# Tuning a nanobody against a Ketobacter peptidase domain

The target was a peptidase S24/S26A/S26B/S26C domain-containing protein from Ketobacter sp.

Target sequence: MNVIERLIGIFKVNGKSMLPILAEGDFVITSRLLSKIRSNDLVVVEHPVYGRLVKRVLEVSNDNRLWLCGNNTSSLTPEKIGWINAEDIKGKVYFSIKK

Starting nanobody, numbered sequentially: QVQLVESGGGLVQPGGSLRLSCAASGFIGLILAMGWYRQAPGKQRELVARFFINGLAEYADSVKGRFTISGDNAKNTVYLQMNSLKPEDTAVYYCNAITLVRGRGYELAEYWGQGTQVTVSS

Computed backbone of the complex, before any changes:
Amino acid sequence: MNVIERLIGIFKVNGKSMLPILAEGDFVITSRLLSKIRSNDLVVVEHPVYGRLVKRVLEVSNDNRLWLCGNNTSSLTPEKIGWINAEDIKGKVYFSIKK
Amino acid sequence: QVQLVESGGGLVQPGGSLRLSCAASGFIGLILAMGWYRQAPGKQRELVARFFINGLAEYADSVKGRFTISGDNAKNTVYLQMNSLKPEDTAVYYCNAITLVRGRGYELAEYWGQGTQVTVSS
């Protein structure tokens, strides 16, 4: 496995929290180049309570933690998700593949 | 230049089986997924199955349990085992590949085969 393949992730979207931009059954392609994460980016994270999540970045702190939200009212609130540490970030979403 | 070559189509009776193969050559970049779409006359092209480089697969609801997709990443080849074939499976089956290419930035490129006819009829 080369370096590029280790930096790329492929994840299936589960649930409806990212509708309409991502639908259940879509796939996302991520990169682990975390230095480029900005507000409005989509990220995949491994949450200690909620497991793997696909969310939108609301805010990036000075120490590179992420404040996240879903895309609709059925989503977990940013307060319930909490700040996400860099080590819990699986990657930034660059592309989606629709079903 | 990228080429996708399908093989394995043909005429089969209901309840029969066929195995489709698709080999990619001349690709640039990384092949993220390969799969099969089908199009029957008068209908829109629909996804049948897709195999991702990380081993994940997805299937149309109408073929789950009957069709199995598999891949040989070393040969850039995908296979579709079609069992328990029905007349409604009659269509042209197109191989599809989604690649990650680097130009001025990252982008996805999509490639299509010429198609192979599958006909399920007595």

All structures and binding changes described here were predicted by a computer model, and none was measured in the lab.

## Step 1: Y106F

Y106F, in CDR3, left predicted binding essentially unchanged. The nanobody's Tyr106 had rested against target Phe95, whereas Phe106 lay against target Leu34. Trading one hydrophobic contact for another apparently cost nothing, so the starting design remained the template.

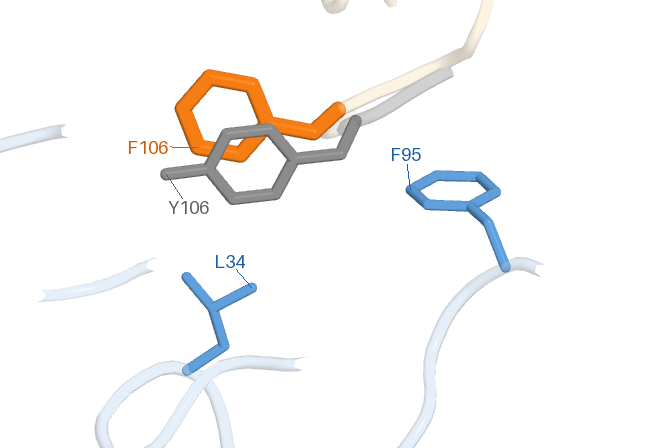
Y106F beside target Leu34 and Phe95, with the old side chain gray, the new one orange and target residues blue. These views use one predicted model apiece and draw its polar contacts as dashes; some don't hold up in repeat predictions, and the text doesn't count them.

## Step 2: F52H/I53Y

With the CDR2 pair F52H/I53Y, the modelled interface deteriorated sharply. Phe52 had covered target Ile10 and Phe27, while Ile53 only grazed target Glu5 and Ile10. The model could not place the variant reliably. A smaller, more polar histidine may suit that greasy patch poorly, but the two substitutions were not separated.

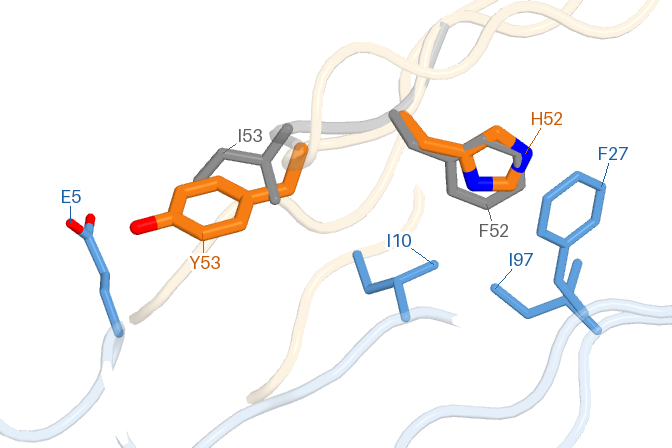
F52H/I53Y laid onto the earlier pose, with target Glu5, Ile10, Phe27 and Ile97.

## Step 3: N54S

N54S, also in CDR2, was predicted to diminish binding. Asn54 had both touched target Ile10 and hydrogen-bonded to its backbone. Serine kept the contact but lost the bond, probably because its hydroxyl cannot reach as far as the amide.

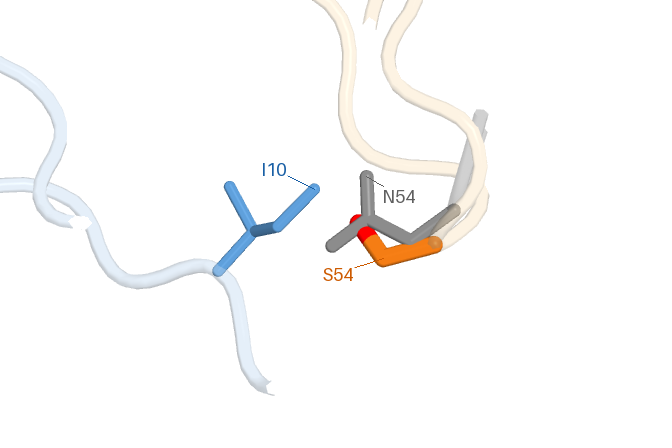
N54S next to target Ile10.

## Step 4: I98E

The CDR3 substitution I98E made the nanobody far less likely to bind, by the model. Its Ile98 had nestled against target Ile97, and with glutamate no dependable binding mode emerged. The likely problem was a charge forced against a hydrocarbon side chain, which cannot replace the water it would lose.

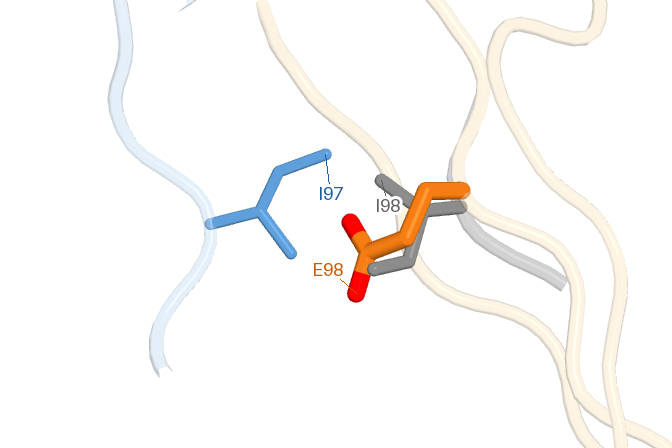
I98E next to target Ile97.

## Step 5: I53F

I53F made no real difference to predicted binding. Where this CDR2 isoleucine had only brushed the target, phenylalanine leaned on target Glu5, Ile8 and Ile10. The added contact brought no benefit and was not kept, though it suggested that a ring at position 53 was not in itself the trouble in step 2.

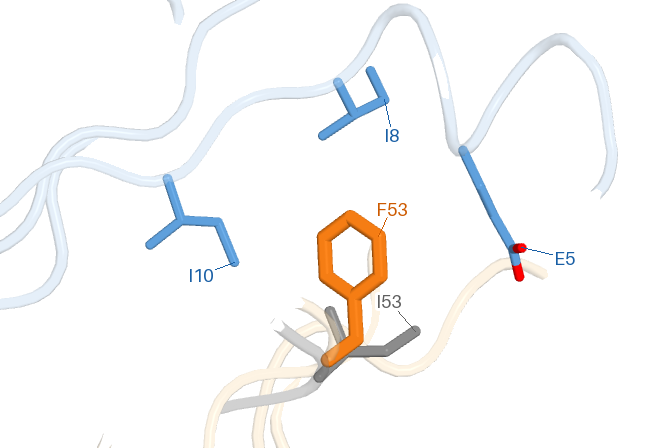
I53F with target Glu5, Ile8 and Ile10.

## Step 6: E58D/L108F

Combining E58D in CDR2 with L108F in CDR3 gave a poorer predicted binder. Asp58 still touched target Phe27, and Phe108 added target Ile29 and Tyr94 to leucine's contact with Phe95. The nanobody's Tyr37, Leu47 and Arg50 also picked up the target's Ile97–Lys99 tail.

However, Asn54 lost its hydrogen bond, and Leu100 and Tyr106 came off target Phe95. Those losses may have outweighed the gains, although neither substitution could be blamed individually.

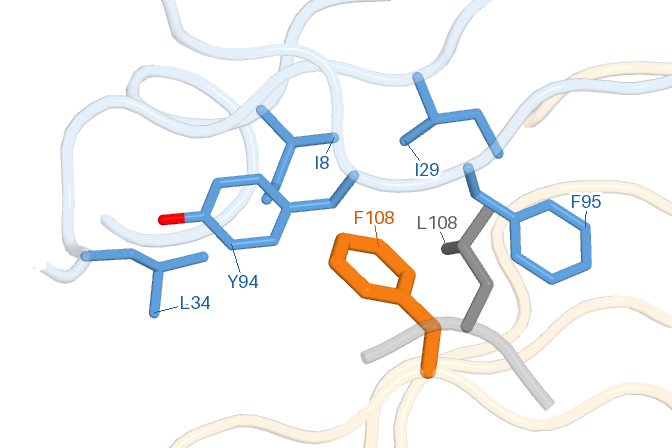
L108F with target Ile8, Ile29, Leu34, Tyr94 and Phe95, the old binder laid onto the new pose.

## Step 7: A57T/E58Q

The CDR2 pair A57T/E58Q was predicted to boost binding, and this variant became the template. Ala57 had made no consistent contact, and threonine only skimmed target Phe27. Gln58 kept glutamate's contact with that ring and added a hydrogen bond to the backbone of target Gly25.

Glutamine can donate a hydrogen bond where charged glutamate cannot, and it removes a negative charge near target Asp26. That made it the likelier contributor, though this step alone could not show it.

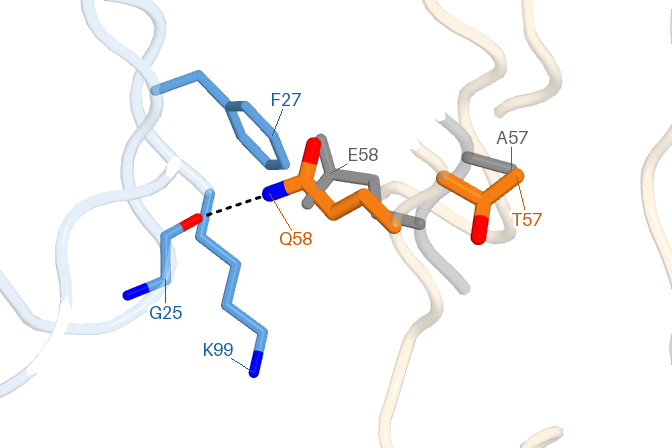
A57T/E58Q with target Gly25, Phe27 and Lys99.

## Step 8: L56G

The modelled interface improved with L56G, which was carried into the template. Leu56, in CDR2, had sat against target Phe27, which glycine hardly reached. The gains came elsewhere: Arg50 and Gln58 hydrogen-bonded to the backbone of target Lys98 and Ile97, respectively, and Phe52 met target Ile97. Removing bulk, or adding flexibility, perhaps let CDR2 settle closer to the target's tail.

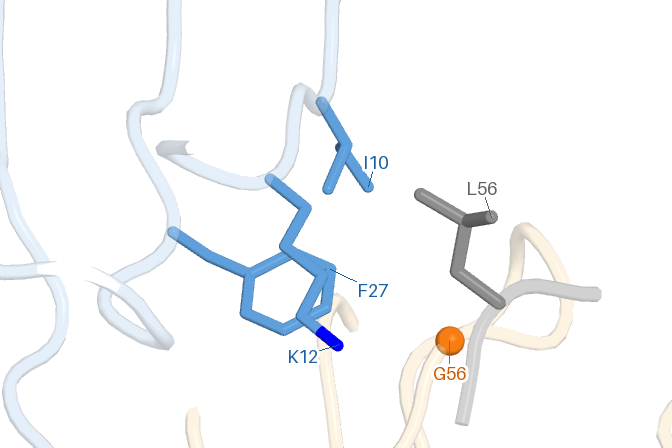
L56G with target Ile10, Lys12 and Phe27.

## Step 9: L30F

L30F, in CDR1, was about as likely to bind as the template, by the model. Leu30 had touched Glu5 in the target's N-terminal helix, and phenylalanine also reached target Ile8. The larger side chain fitted but offered no advantage, so leucine stayed.

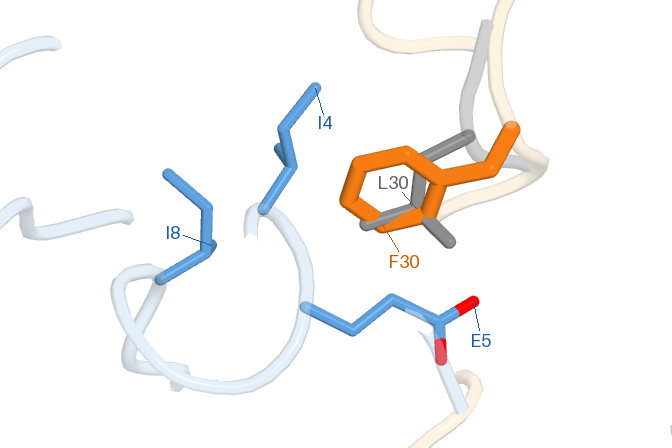
L30F with target Ile4, Glu5 and Ile8.

## Step 10: G29S/L30F

Predicted binding held level with G29S/L30F, and neither substitution was kept. Like glycine, Ser29 had no lasting contact with the target, while Phe30 again met target Glu5 and Ile8. Nearby, the nanobody's Leu32 gained target Ile10, to no evident effect.

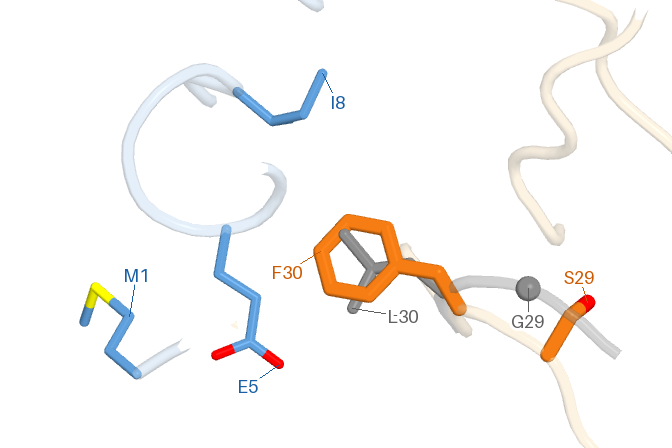
G29S/L30F with target Met1, Glu5 and Ile8.

## Step 11: L32I/Y106F

L32I/Y106F produced a better predicted binder and became the new template. In CDR1, Ile32 touched target Ile29 just as leucine had. Tyr106 by now lay among target Ile8, Ser31, Leu34, Tyr94 and Phe95, with a hydrogen bond to Ser31. Phenylalanine gave up that bond, kept those neighbours and added target Leu7. Meanwhile, the nanobody's Leu30 gained target Asn2 and Ile4, and Leu100 gained Ile4.

A nonpolar ring plausibly suited this mostly hydrophobic pocket and allowed a closer fit to the helix. Still, Y106F alone had been neutral on the starting design, so the gain could reflect L32I, the changed surroundings or both.

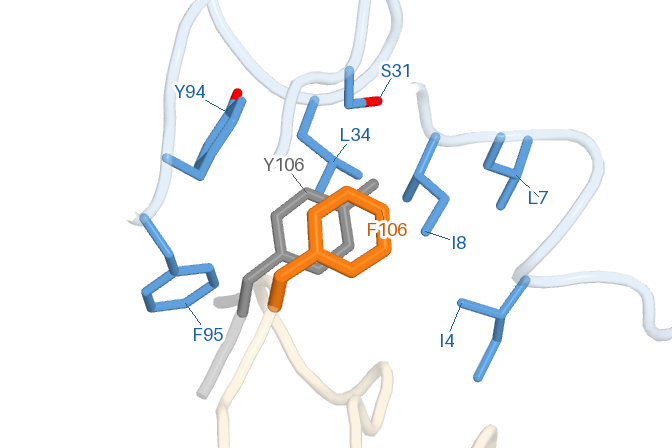
Y106F with target Ile4, Leu7, Ile8, Ser31, Leu34, Tyr94 and Phe95.

## Step 12: F52E

F52E was predicted to diminish binding drastically. The nanobody's Phe52 had bridged target Phe27 and Ile97, and without it the model found no convincing way to dock the pair. Glutamate removed the ring and put a charge against two hydrophobic side chains. Together with step 2, this suggested that the position needs a large nonpolar group.

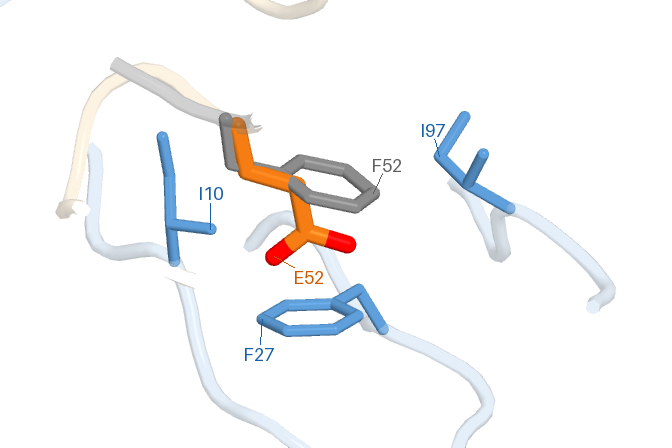
F52E laid onto the earlier pose, with target Ile10, Phe27 and Ile97.

## Step 13: L30I/F106I

The modelled interface deteriorated with L30I/F106I. Ile30 kept target Ile4 and Glu5 but lost Asn2. Ile106 made only glancing contact with target Ile8 and Phe95, leaving most of phenylalanine's pocket unfilled. The nanobody's Leu100 and Arg102 also let go of target Ile4 and Leu7, respectively. Isoleucine was probably too short to replace the ring, although L30I may have contributed.

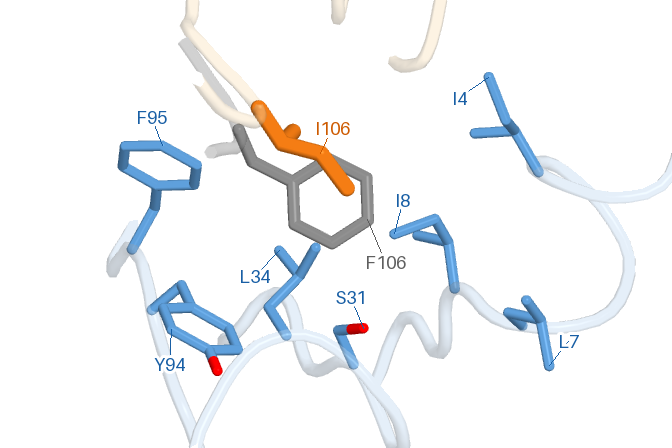
F106I with target Ile4, Leu7, Ile8, Ser31, Leu34, Tyr94 and Phe95.

## Step 14: L30F

On the updated template, L30F made binding less likely, by the model. Phenylalanine took up its earlier contacts with target Glu5 and Ile8, but this now meant surrendering leucine's hold on target Asn2 and Ile4. Leu100 and Arg102 again lost their helix contacts. A ring that was harmless in steps 9 and 10 seemed to obstruct the closer fit gained since.

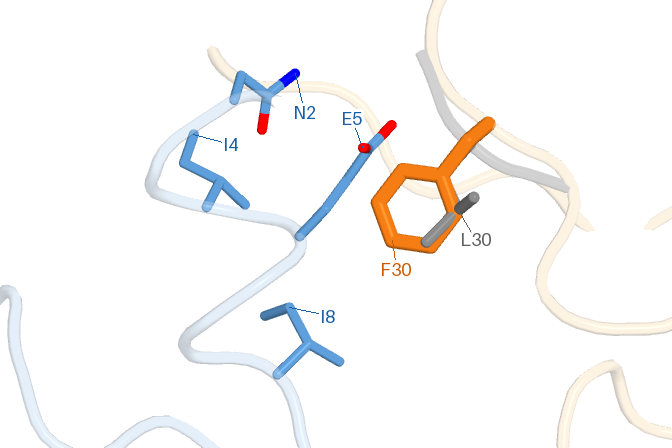
L30F with target Asn2, Ile4, Glu5 and Ile8.

## Step 15: R50W

R50W, in CDR2, yielded a much poorer predicted binder. Arg50 had lain against target Ile97 while hydrogen-bonding to the backbone of target Lys98. The tryptophan variant had no trustworthy placement. Its rigid, bulky ring presumably could not mimic a flexible chain with a polar tip.

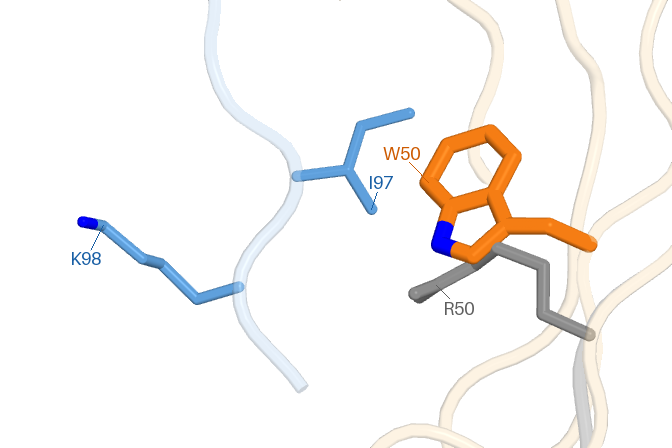
R50W with target Ile97 and Lys98.

## Step 16: R50M/F106Y

R50M/F106Y was predicted to diminish binding greatly. Met50 preserved the contact with target Ile97 but could not make arginine's hydrogen bond. The nanobody shifted, leaving Tyr106 outside the pocket, against target Val3 and Leu7. Ile32 gained target Ile8 and Ile10, but Leu30 lost target Asn2 and Glu5, and framework Leu47 moved from target Lys99 to Ile97.

Earlier templates had tolerated Tyr106, so losing Arg50 was the stronger suspect, though R50M was not tested alone.

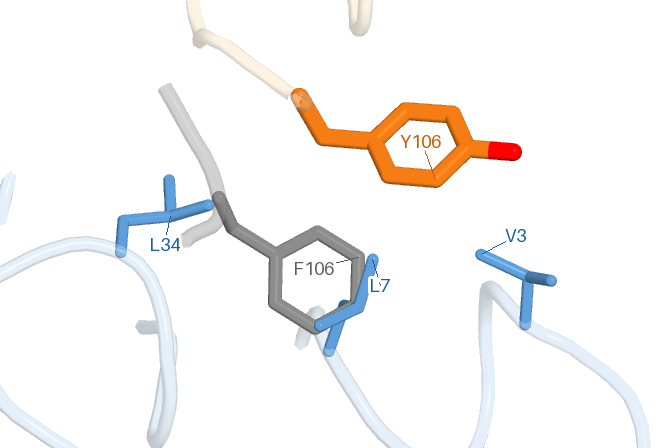
F106Y with target Val3, Leu7 and Leu34, the old binder laid onto the new pose.

## Step 17: Q58E

Restoring the original glutamate with Q58E made the modelled interface deteriorate severely. Gln58 had hydrogen-bonded to the backbone of target Gly25 and Ile97 and touched target Phe27 and Lys99. Glutamate retained only Phe27. Phe52 also lost target Ile97 and Leu30 lost target Asn2 and Ile4, while Leu108 gained target Ile29.

With the two side chains almost identical in size, this pointed to the neutral, hydrogen-donating amide as the key feature, supporting the reading of step 7.

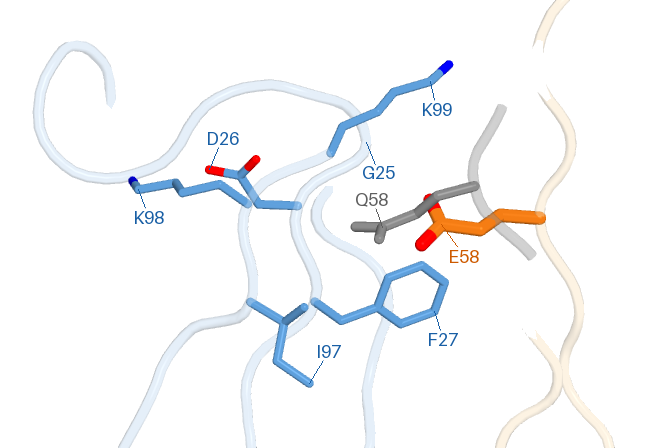
Q58E with target Gly25, Asp26, Phe27, Ile97, Lys98 and Lys99.

## The resulting design

The best design was the template from step 11, carrying L32I/L56G/A57T/E58Q/Y106F. It was a far better predicted binder than the start, and its interface was modelled with confidence.

Final sequence: QVQLVESGGGLVQPGGSLRLSCAASGFIGLIIAMGWYRQAPGKQRELVARFFINGGTQYADSVKGRFTISGDNAKNTVYLQMNSLKPEDTAVYYCNAITLVRGRGFELAEYWGQGTQVTVSS

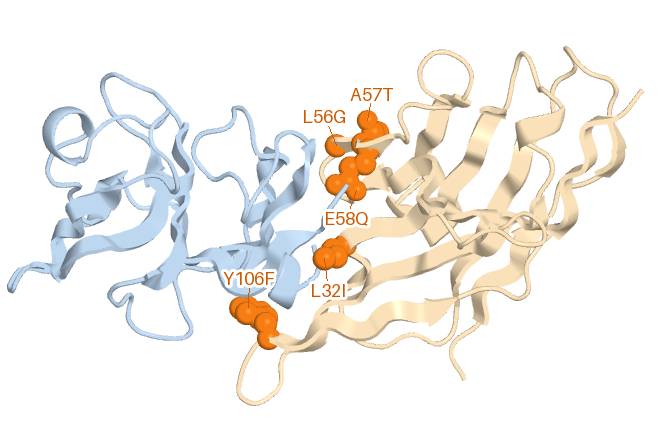
The final complex, with the target pale blue, the nanobody pale orange and the side chains that differ from the start as orange spheres.

## What this target wants

The predictions favored hydrophobic cover for the target's strands: the nanobody's Phe52 over Phe27 and Ile97, Ile98 against Ile97, Ile32 against Ile29, and Leu100 and Leu108 against Phe95. They also favored a phenylalanine at 106, filling the pocket beside target Leu34 and Tyr94, and leucine at 30 against the N-terminal helix.

Around that core, the model preferred polar side chains that could reach the target's backbone: Asn54 to Ile10, Arg50 to Lys98, and Gln58 to Gly25 and Ile97. Glycine did better than leucine at 56. Framework Asp61 formed a salt bridge with target Lys99, with the like-charged Lys64 close by, but neither was varied.

The predictions argued against glutamate at nanobody positions 52, 58 or 98, shortening Asn54, replacing Arg50 with a hydrophobic residue, and a ring at 30 once the helix was closely engaged. Extra contact alone, as with Phe53, did not improve predicted binding.